# Mutating a minibinder against a DUF1905 protein

The target was a bacterial DUF1905 domain-containing protein.

Target sequence: MWFFVDIAGEAADQIADYAFMRRLEFGRARGFGSVKVMARVGESRWSTSVFPNGDGQWMLPVKAAIRRAEAIADGDLVRGELALI

Starting binder sequence: NELAEKAVAEAIEKVKEQASKLLEKLKARGFNMFDDLVEKKVERFEKFLRKYLRENGEEPEDVGEDAKELVEVFMDELEERIEKEVAKIENQ

Co-folded model of the target and the binder:
Amino acid sequence: MWFFVDIAGEAADQIADYAFMRRLEFGRARGFGSVKVMARVGESRWSTSVFPNGDGQWMLPVKAAIRRAEAIADGDLVRGELALI
Amino acid sequence: NELAEKAVAEAIEKVKEQASKLLEKLKARGFNMFDDLVEKKVERFEKFLRKYLRENGEEPEDVGEDAKELVEVFMDELEERIEKEVAKIENQ
């Protein structure tokens, strides 16, 4: 929606697999089905959650200060890393 | 789930409170024209969050934490949008 970076493809599949395994281990999904992550884009690192998008994709919220620091515009393809917590 | 709905309602109340404080700060700076913009954005966020709860919510405690994170992102966006409008006014 607002300032989410969409996560698709192999990264989304890995997040979904992790969330599924956590659900099996604990018997239910967490919150909205979110997964806690450490995100890294360029020089920026921060802790947040990724949220399911309802079609096998995920959403990463990125605050304005980070978007300015890493020059992320709406609709951009963003390269980065997520460490699943 | 009643507990998850309560957690979302509390998050929505927090965003409304924060939005009201933002409007107070803007009025103190001489900007009185943002009530409608803020009200519309808050209404759209409330609809988004309630729809998202219906589609995804299962754990009341984690729903509250997730909702809080989404409130923080929404407020960051709202403030960014308003400061862009303020900059336009100040540069006239």

All structures and binding outcomes described here were predicted by computation, and none was measured.

## Round 1: N56Y+E59G

N56Y+E59G was predicted to be advantageous, and this variant became the best design so far. In the binder's second helix, Asn56 had rested against the target's Phe32. Tyr56 kept that contact, reached target Pro52 and hydrogen-bonded to the backbone of target Gly54, as suits a long ring with a polar tip. In the following loop, Gly59 traded glutamate's packing on target Arg28 and Ala29 for a backbone hydrogen bond with target Gly31. Either mutation could have supplied the gain.

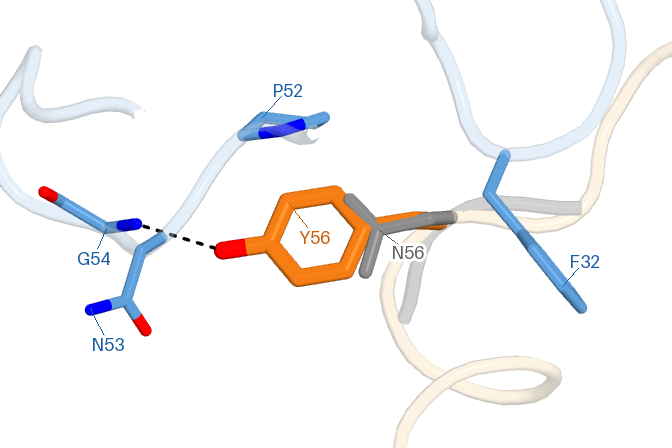
N56Y is shown with target Phe32, Pro52, Asn53 and Gly54, with the old side chain in gray, the new one in orange and target residues in blue. Throughout, dashed lines are the polar contacts of just the one model drawn; some don't hold up in repeat predictions, and the text doesn't count them.

## Round 2: E61I+E65M

The prediction for E61I+E65M was damaging. Glu61, in the binder's loop, had grazed the target's Arg28, while Glu65, in the third helix, had formed a salt bridge with target Arg30. Neither hydrophobic replacement held a steady contact, and binder Glu77 also lost its packing on target Trp2. Removing acids beside an arginine-rich loop probably cost favorable charge interactions.

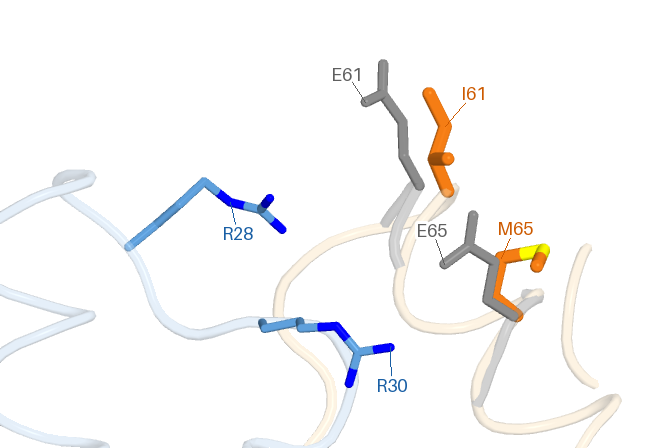
E61I+E65M is shown beside target Arg28 and Arg30.

## Round 3: Y56V+V63T+D76W

Y56V+V63T+D76W was predicted to be severely damaging. No reliable binding pose emerged, leaving only the old contacts as clues. Valine could not offer Tyr56's reach or hydrogen bond. In the third helix, threonine put a hydroxyl where Val63 had packed on target Gly31 and Phe32, and bulky tryptophan replaced the aspartate that had bonded to the backbone of target Ala64.

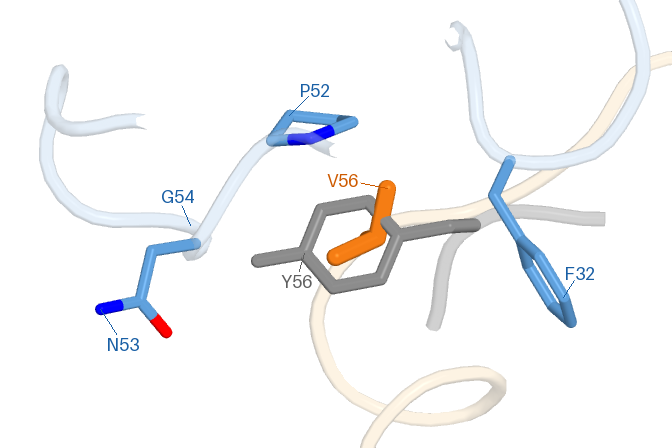
Y56V is shown with target Phe32, Pro52, Asn53 and Gly54.

## Round 4: E58I+G59P+D76P

Modelling found E58I+G59P+D76P damaging. In the binder's loop, Ile58 kept a backbone bond to the target's Gly31 but lost glutamate's salt bridge with target Arg23. Pro59 packed on target Arg28 while giving up its own position's bond to Gly31. Pro76 lost Asp76's contacts with target Lys63 and Ala64. Proline lacks a backbone amide hydrogen, so it may also have disturbed the third helix.

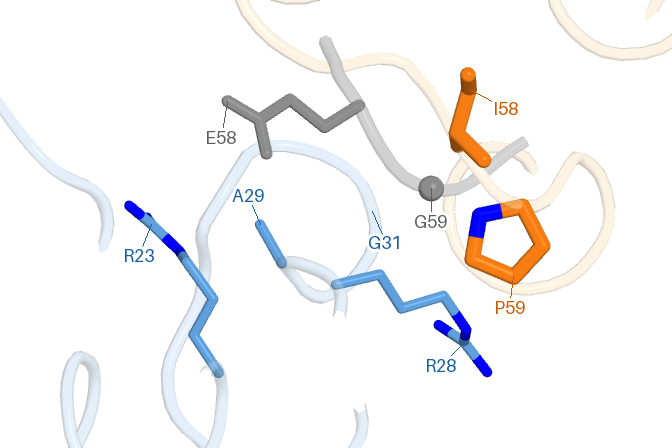
E58I+G59P is shown among target Arg23, Arg28, Ala29 and Gly31.

## Round 5: F48L+E58Q+E61P

F48L+E58Q+E61P was predicted to be tolerated, with no clear change, and the best design so far stood. Leu48, in the second helix, lost phenylalanine's contact with target Met1. Gln58 lost all steady contacts, including the salt bridge to target Arg23, while Pro61 settled against target Arg28. New packing by binder Tyr56 and Ala67 on target Gly33 and Phe32, respectively, may have compensated. That salt bridge appeared dispensable in this setting.

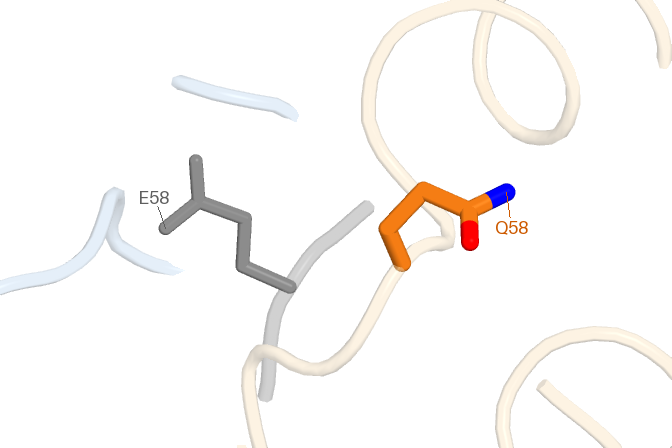
E58Q is shown with the old binder laid onto the new pose and no target residue near enough to draw.

## Round 6: E72D+V73F+E77Q

E72D+V73F+E77Q, all in the third helix, came out as advantageous in the predictions and became the best design so far. Val73 had touched the target's Phe3 and Pro61. The larger Phe73 extended this to target Trp2, Phe4, Val62 and Lys63, plausibly covering a largely hydrophobic patch more fully. Gln77 exchanged a salt bridge with target Arg67 for hydrogen bonds to that residue and the Phe3 backbone, since an amide can both donate and accept. Binder Glu80 switched from target Arg68 to Arg67, and Asp72, like Glu72, only brushed target Lys63. The individual contributions were not separated.

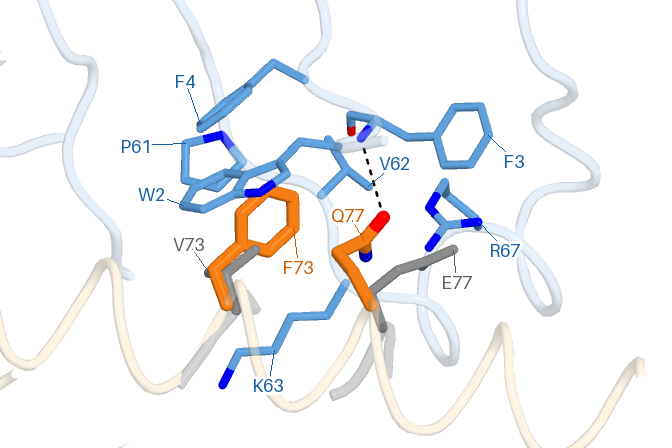
V73F+E77Q is shown with target Trp2, Phe3, Phe4, Pro61, Val62, Lys63 and Arg67.

## Round 7: F45R+Q77S+E80G

With F45R+Q77S+E80G, the predicted effect was heavily damaging, and the binder could not be placed with confidence. Arginine put a charge in the second helix where Phe45 had packed on target Trp2. Serine was probably too short to reproduce Gln77's hydrogen bonds. Glycine removed Glu80's salt bridge with target Arg67 and may have loosened the helix.

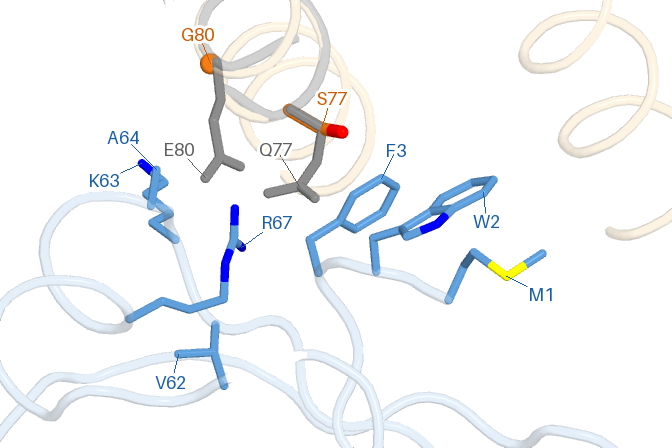
Q77S+E80G is shown with target Met1, Trp2, Phe3, Val62, Lys63, Ala64 and Arg67.

## Round 8: L53I+D62N+V63L

Although chemically conservative, L53I+D62N+V63L was predicted to be damaging. Ile53, in the second helix, and Leu63 kept their predecessors' contacts around target Phe32. In the loop, Asn62 still packed on target Arg30 but lacked aspartate's salt bridge with target Arg28. That loss, or a poorer fit around Phe32, may have outweighed new salt bridges from binder Glu65 and Glu69 to target Lys36.

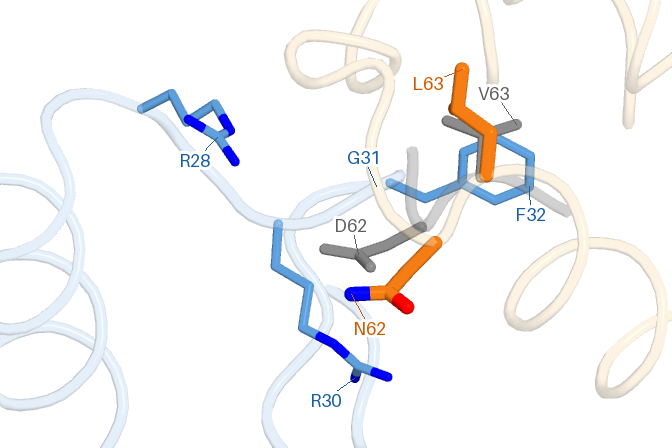
D62N+V63L is shown with target Arg28, Arg30, Gly31 and Phe32.

## Round 9: F48L+E65R+E69P

F48L+E65R+E69P was computed to be very damaging and gave no dependable pose. Phe48 had packed on target Trp2, but leucine there had been tolerated in round 5, making the other mutations likelier causes. Arg65 reversed a charge that had paired with target Arg30. Pro69 put a helix breaker where glutamate had hydrogen-bonded to target Thr48 and Ser49.

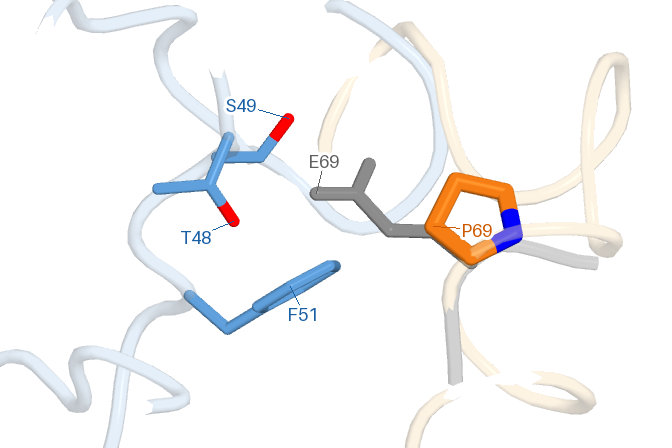
E69P is shown with target Thr48, Ser49 and Phe51, with the variant laid onto the earlier design's pose.

## Round 10: V71A+F73N

The predictions indicated that V71A+F73N was tolerated, though it did not displace the best design so far. Position 71, in the third helix, had no steady target contact with either residue. Asn73 retained target Pro61 and Lys63 but lost the ring's packing on target Trp2, Phe3, Phe4 and Val62. The contacts did not explain why this cost so little, and the result cautioned against crediting Phe73 alone for round 6.

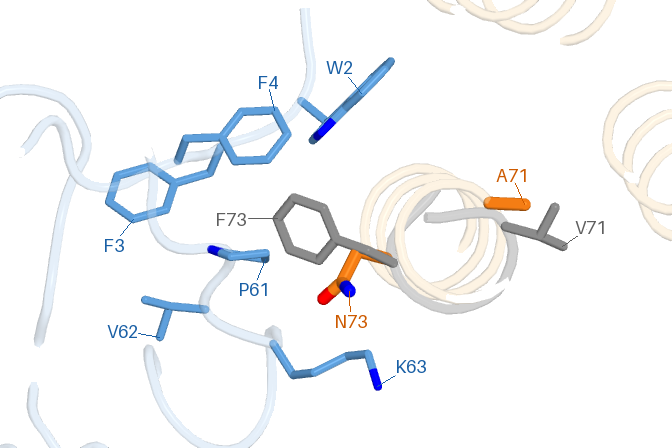
V71A+F73N is shown with target Trp2, Phe3, Phe4, Pro61, Val62 and Lys63.

## Round 11: Y52G+L70V+F73L

Y52G+L70V+F73L was predicted to be strongly damaging, with no trustworthy pose. Tyr52, in the second helix, had packed on target Phe32, Phe51, Pro52 and Met59. Leu70, in the third, had touched target Trp2, Phe4, Phe32 and Phe51. Shrinking both along with Phe73 probably left too little hydrophobic bulk against the target's aromatic surface.

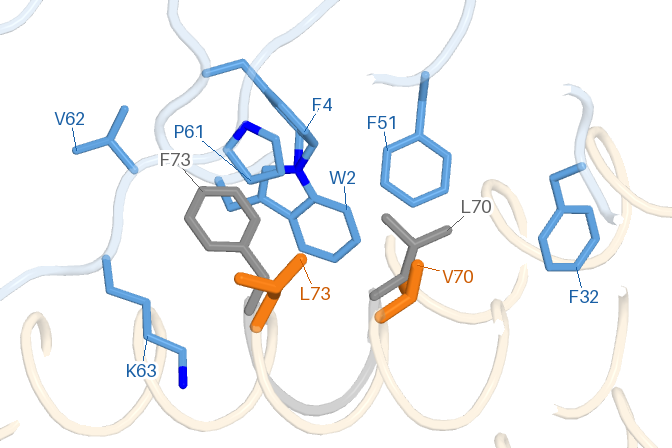
L70V+F73L is shown with target Trp2, Phe4, Phe32, Phe51, Pro61, Val62 and Lys63.

## Round 12: E2K+Y52M+E80D

Computation found E2K+Y52M+E80D advantageous, making it the best design so far. Met52 kept tyrosine's packing on target Phe32 and Phe51 but gave up target Pro52 and Met59. Meanwhile, binder Phe48 gained target Phe4 and Met59, so the slimmer, flexible methionine may have let its neighbor settle in. Asp80 formed salt bridges with both target Arg67 and Arg68, where glutamate had engaged only Arg67. Position 2, in the first helix, made no steady contact before or after. No mutation was tested alone.

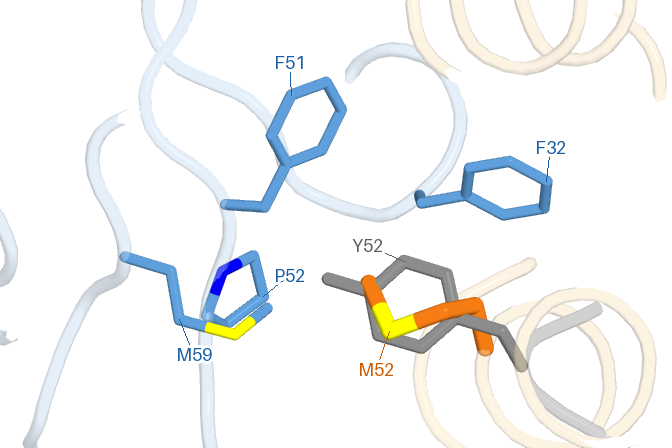
Y52M is shown with target Phe32, Phe51, Pro52 and Met59.

## Round 13: F48A+F73P+D80E

A severely damaging effect was predicted for F48A+F73P+D80E, and the pose became uncertain. Alanine removed the ring that had packed on target Trp2, Phe4 and Met59. Proline removed the ring at binder position 73 and probably distorted the helix. Glu80 had served in earlier designs, so it seemed the least likely cause.

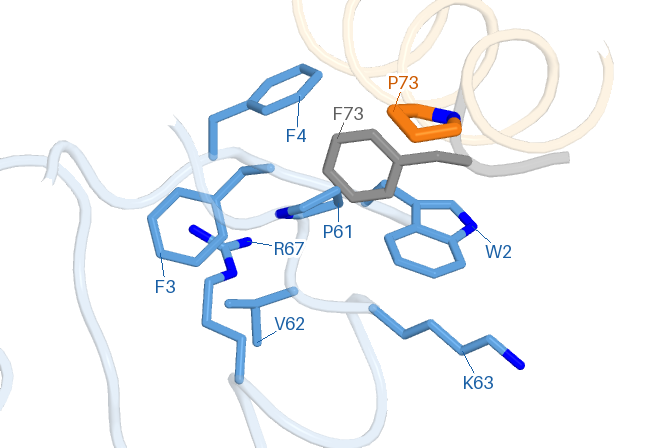
F73P is shown with target Trp2, Phe3, Phe4, Pro61, Val62, Lys63 and Arg67.

## Round 14: E61D+D62E+D66S

E61D+D62E+D66S was predicted to be damaging. In the binder's loop, the salt bridge to target Arg28 simply passed from position 61 to Glu62. In the third helix, Asp66 had hydrogen-bonded to target Ser34 and the Phe32 backbone while packing on Phe32 and Phe51. Ser66 kept only the Phe32 packing. Losing this polar anchor was a plausible cause, although binder Lys84 also came close to the like-charged target Arg67.

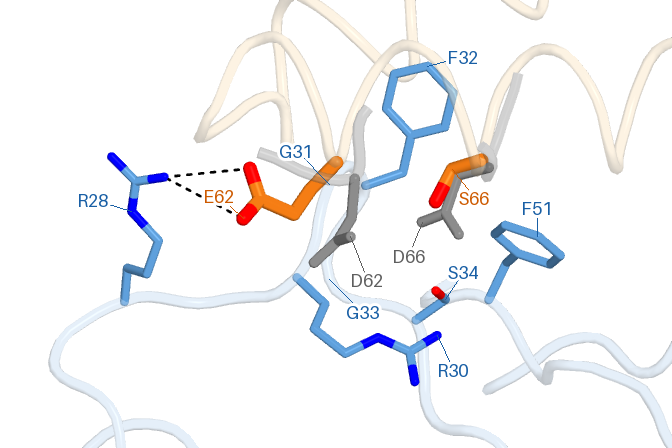
D62E+D66S is shown with target Arg28, Arg30, Gly31, Phe32, Gly33, Ser34 and Phe51.

## Round 15: M52V+E58D+D76L

For M52V+E58D+D76L, the modelled outcome was highly damaging, without a credible pose. Short, branched valine may not have reached target Phe32 and Phe51 as Met52 had. Asp58 shortened the acid paired with target Arg23, though round 5 had tolerated losing that bridge. Leu76 could not supply aspartate's side-chain hydrogen bond to the backbone of target Ala64.

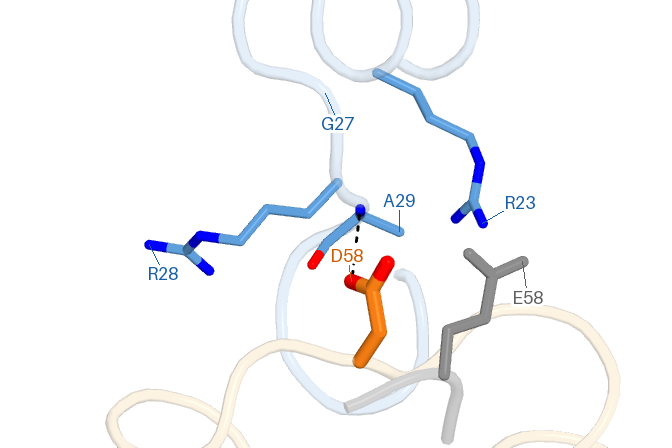
E58D is shown with target Arg23, Gly27, Arg28 and Ala29.

## Round 16: Y56K+L70Y

Y56K+L70Y was predicted to be damaging by a wide margin. Lys56 still touched target Phe32 and bonded to the Pro52 backbone, but lost tyrosine's packing on Pro52 and its bond to target Gly54. Tyr70 kept target Phe32 and Phe51 while trading Phe4 for Trp2. Binder Phe48 also lost target Phe4 and Met59, suggesting that the bulkier residue at 70 may have crowded the hydrophobic center.

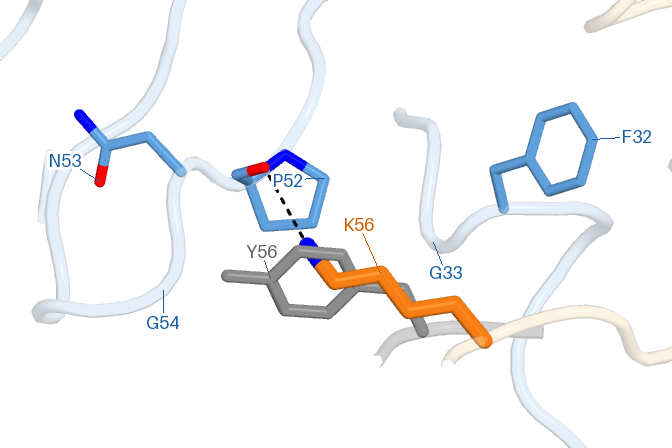
Y56K is shown with target Phe32, Gly33, Pro52, Asn53 and Gly54.

## Round 17: K25R+F73N+E85L

The calculations marked K25R+F73N+E85L as very damaging. Positions 25 and 85, in the first and third helices, made no steady target contact before or after. Asn73 again kept only target Pro61 and Lys63, losing Trp2, Phe4 and Val62. Since F73N had been tolerated in round 10, either the ring mattered more after round 12 or the accompanying mutations acted indirectly. The contacts could not settle which.

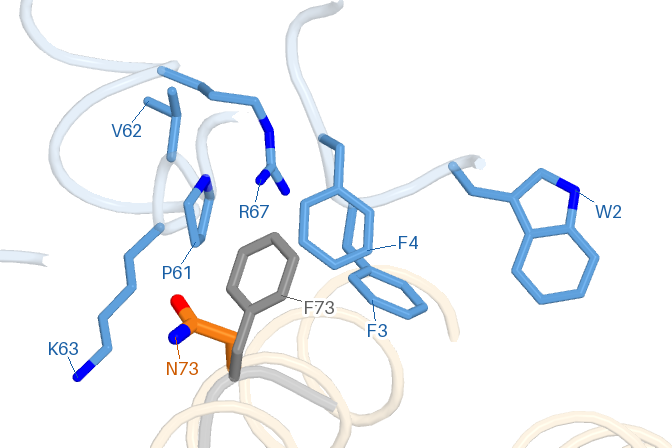
F73N is shown with target Trp2, Phe3, Phe4, Pro61, Val62, Lys63 and Arg67.

## Round 18: E61K+E65S+D66G

E61K+E65S+D66G was expected to be severely damaging to binding. Lys61 lost the salt bridge with target Arg28, and Ser65 merely grazed target Gly31, as glutamate had grazed Arg30. Gly66 lost aspartate's hydrogen bonds to target Phe32 and Ser34. Binder Glu69 gained a salt bridge with target Arg30 but let go of Thr48. As in rounds 2 and 14, removing acid from this stretch appeared costly.

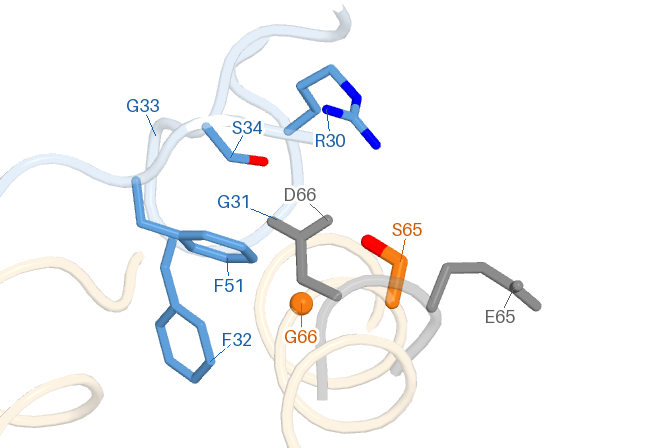
E65S+D66G is shown with target Arg30, Gly31, Phe32, Gly33, Ser34 and Phe51.

## Round 19: A67S+D76G

Predictions showed A67S+D76G to be strongly damaging. In the third helix, Ala67 had packed on target Phe32, which polar Ser67 only skimmed. Gly76 lost aspartate's contacts with target Lys63 and Ala64, and binder Asp72 lost its salt bridge to Lys63. Weaker packing, lost polar contacts and a more flexible helix could all have contributed.

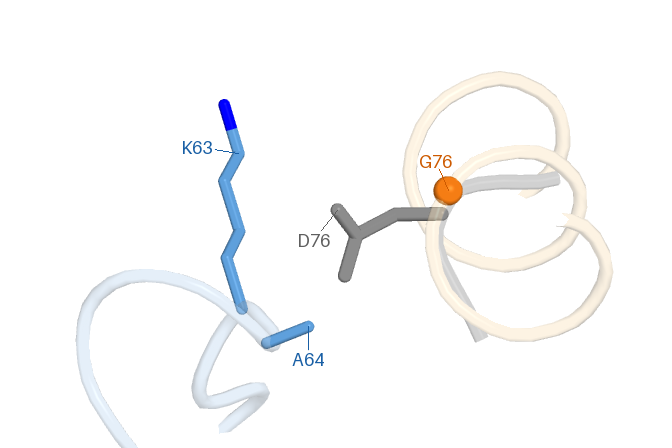
D76G is shown with target Lys63 and Ala64.

## The final design

The best design overall came from round 12 and carried E2K+Y52M+N56Y+E59G+E72D+V73F+E77Q+E80D. It was predicted to be far better than the start, with a confidently modelled interface.

Final binder sequence: NKLAEKAVAEAIEKVKEQASKLLEKLKARGFNMFDDLVEKKVERFEKFLRKMLREYGEGPEDVGEDAKELVDFFMDQLEDRIEKEVAKIENQ

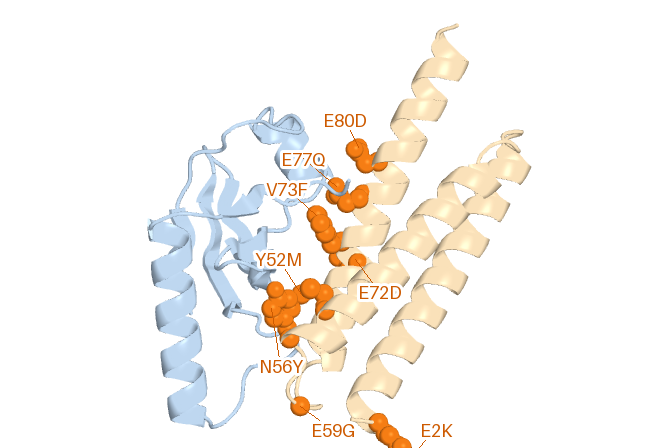
The final complex is shown with the target in pale blue, the binder in pale orange and side chains that differ from the start as orange spheres.

## What this target wants from a binder

The predictions favored a closely fitted hydrophobic center. The target's Phe32 was surrounded by binder Val8, Leu49, Met52, Tyr56, Val63, Ala67 and Leu70, with Met52 and Leu70 also covering target Phe51. Binder Phe45, Phe48, Phe73 and Phe74 gathered around target Trp2. The best combination had a flexible hydrophobic residue at 52, tyrosine at 56, leucine at 70 and an aromatic ring at 73, although the need for that ring depended on context.

Around this center, the predictions favored acids and hydrogen-bonding side chains. Binder Asp66 bonded to target Ser34 and the Phe32 backbone, Glu69 to target Thr48 and Ser49, and Asp76 to the backbone of target Ala64. Gln77 and Asp80 engaged target Arg67, with Asp80 also reaching Arg68. Acids in and just after the binder's loop suited target Arg28 and Arg30.

The predictions disfavored variants that replaced Tyr56, Asp66 or Asp76, shrank several hydrophobic residues together, put positive charge near the target's arginines, or placed proline or glycine in the interface helices. Because mutations always came in groups, these preferences were better supported for combinations than for any single residue.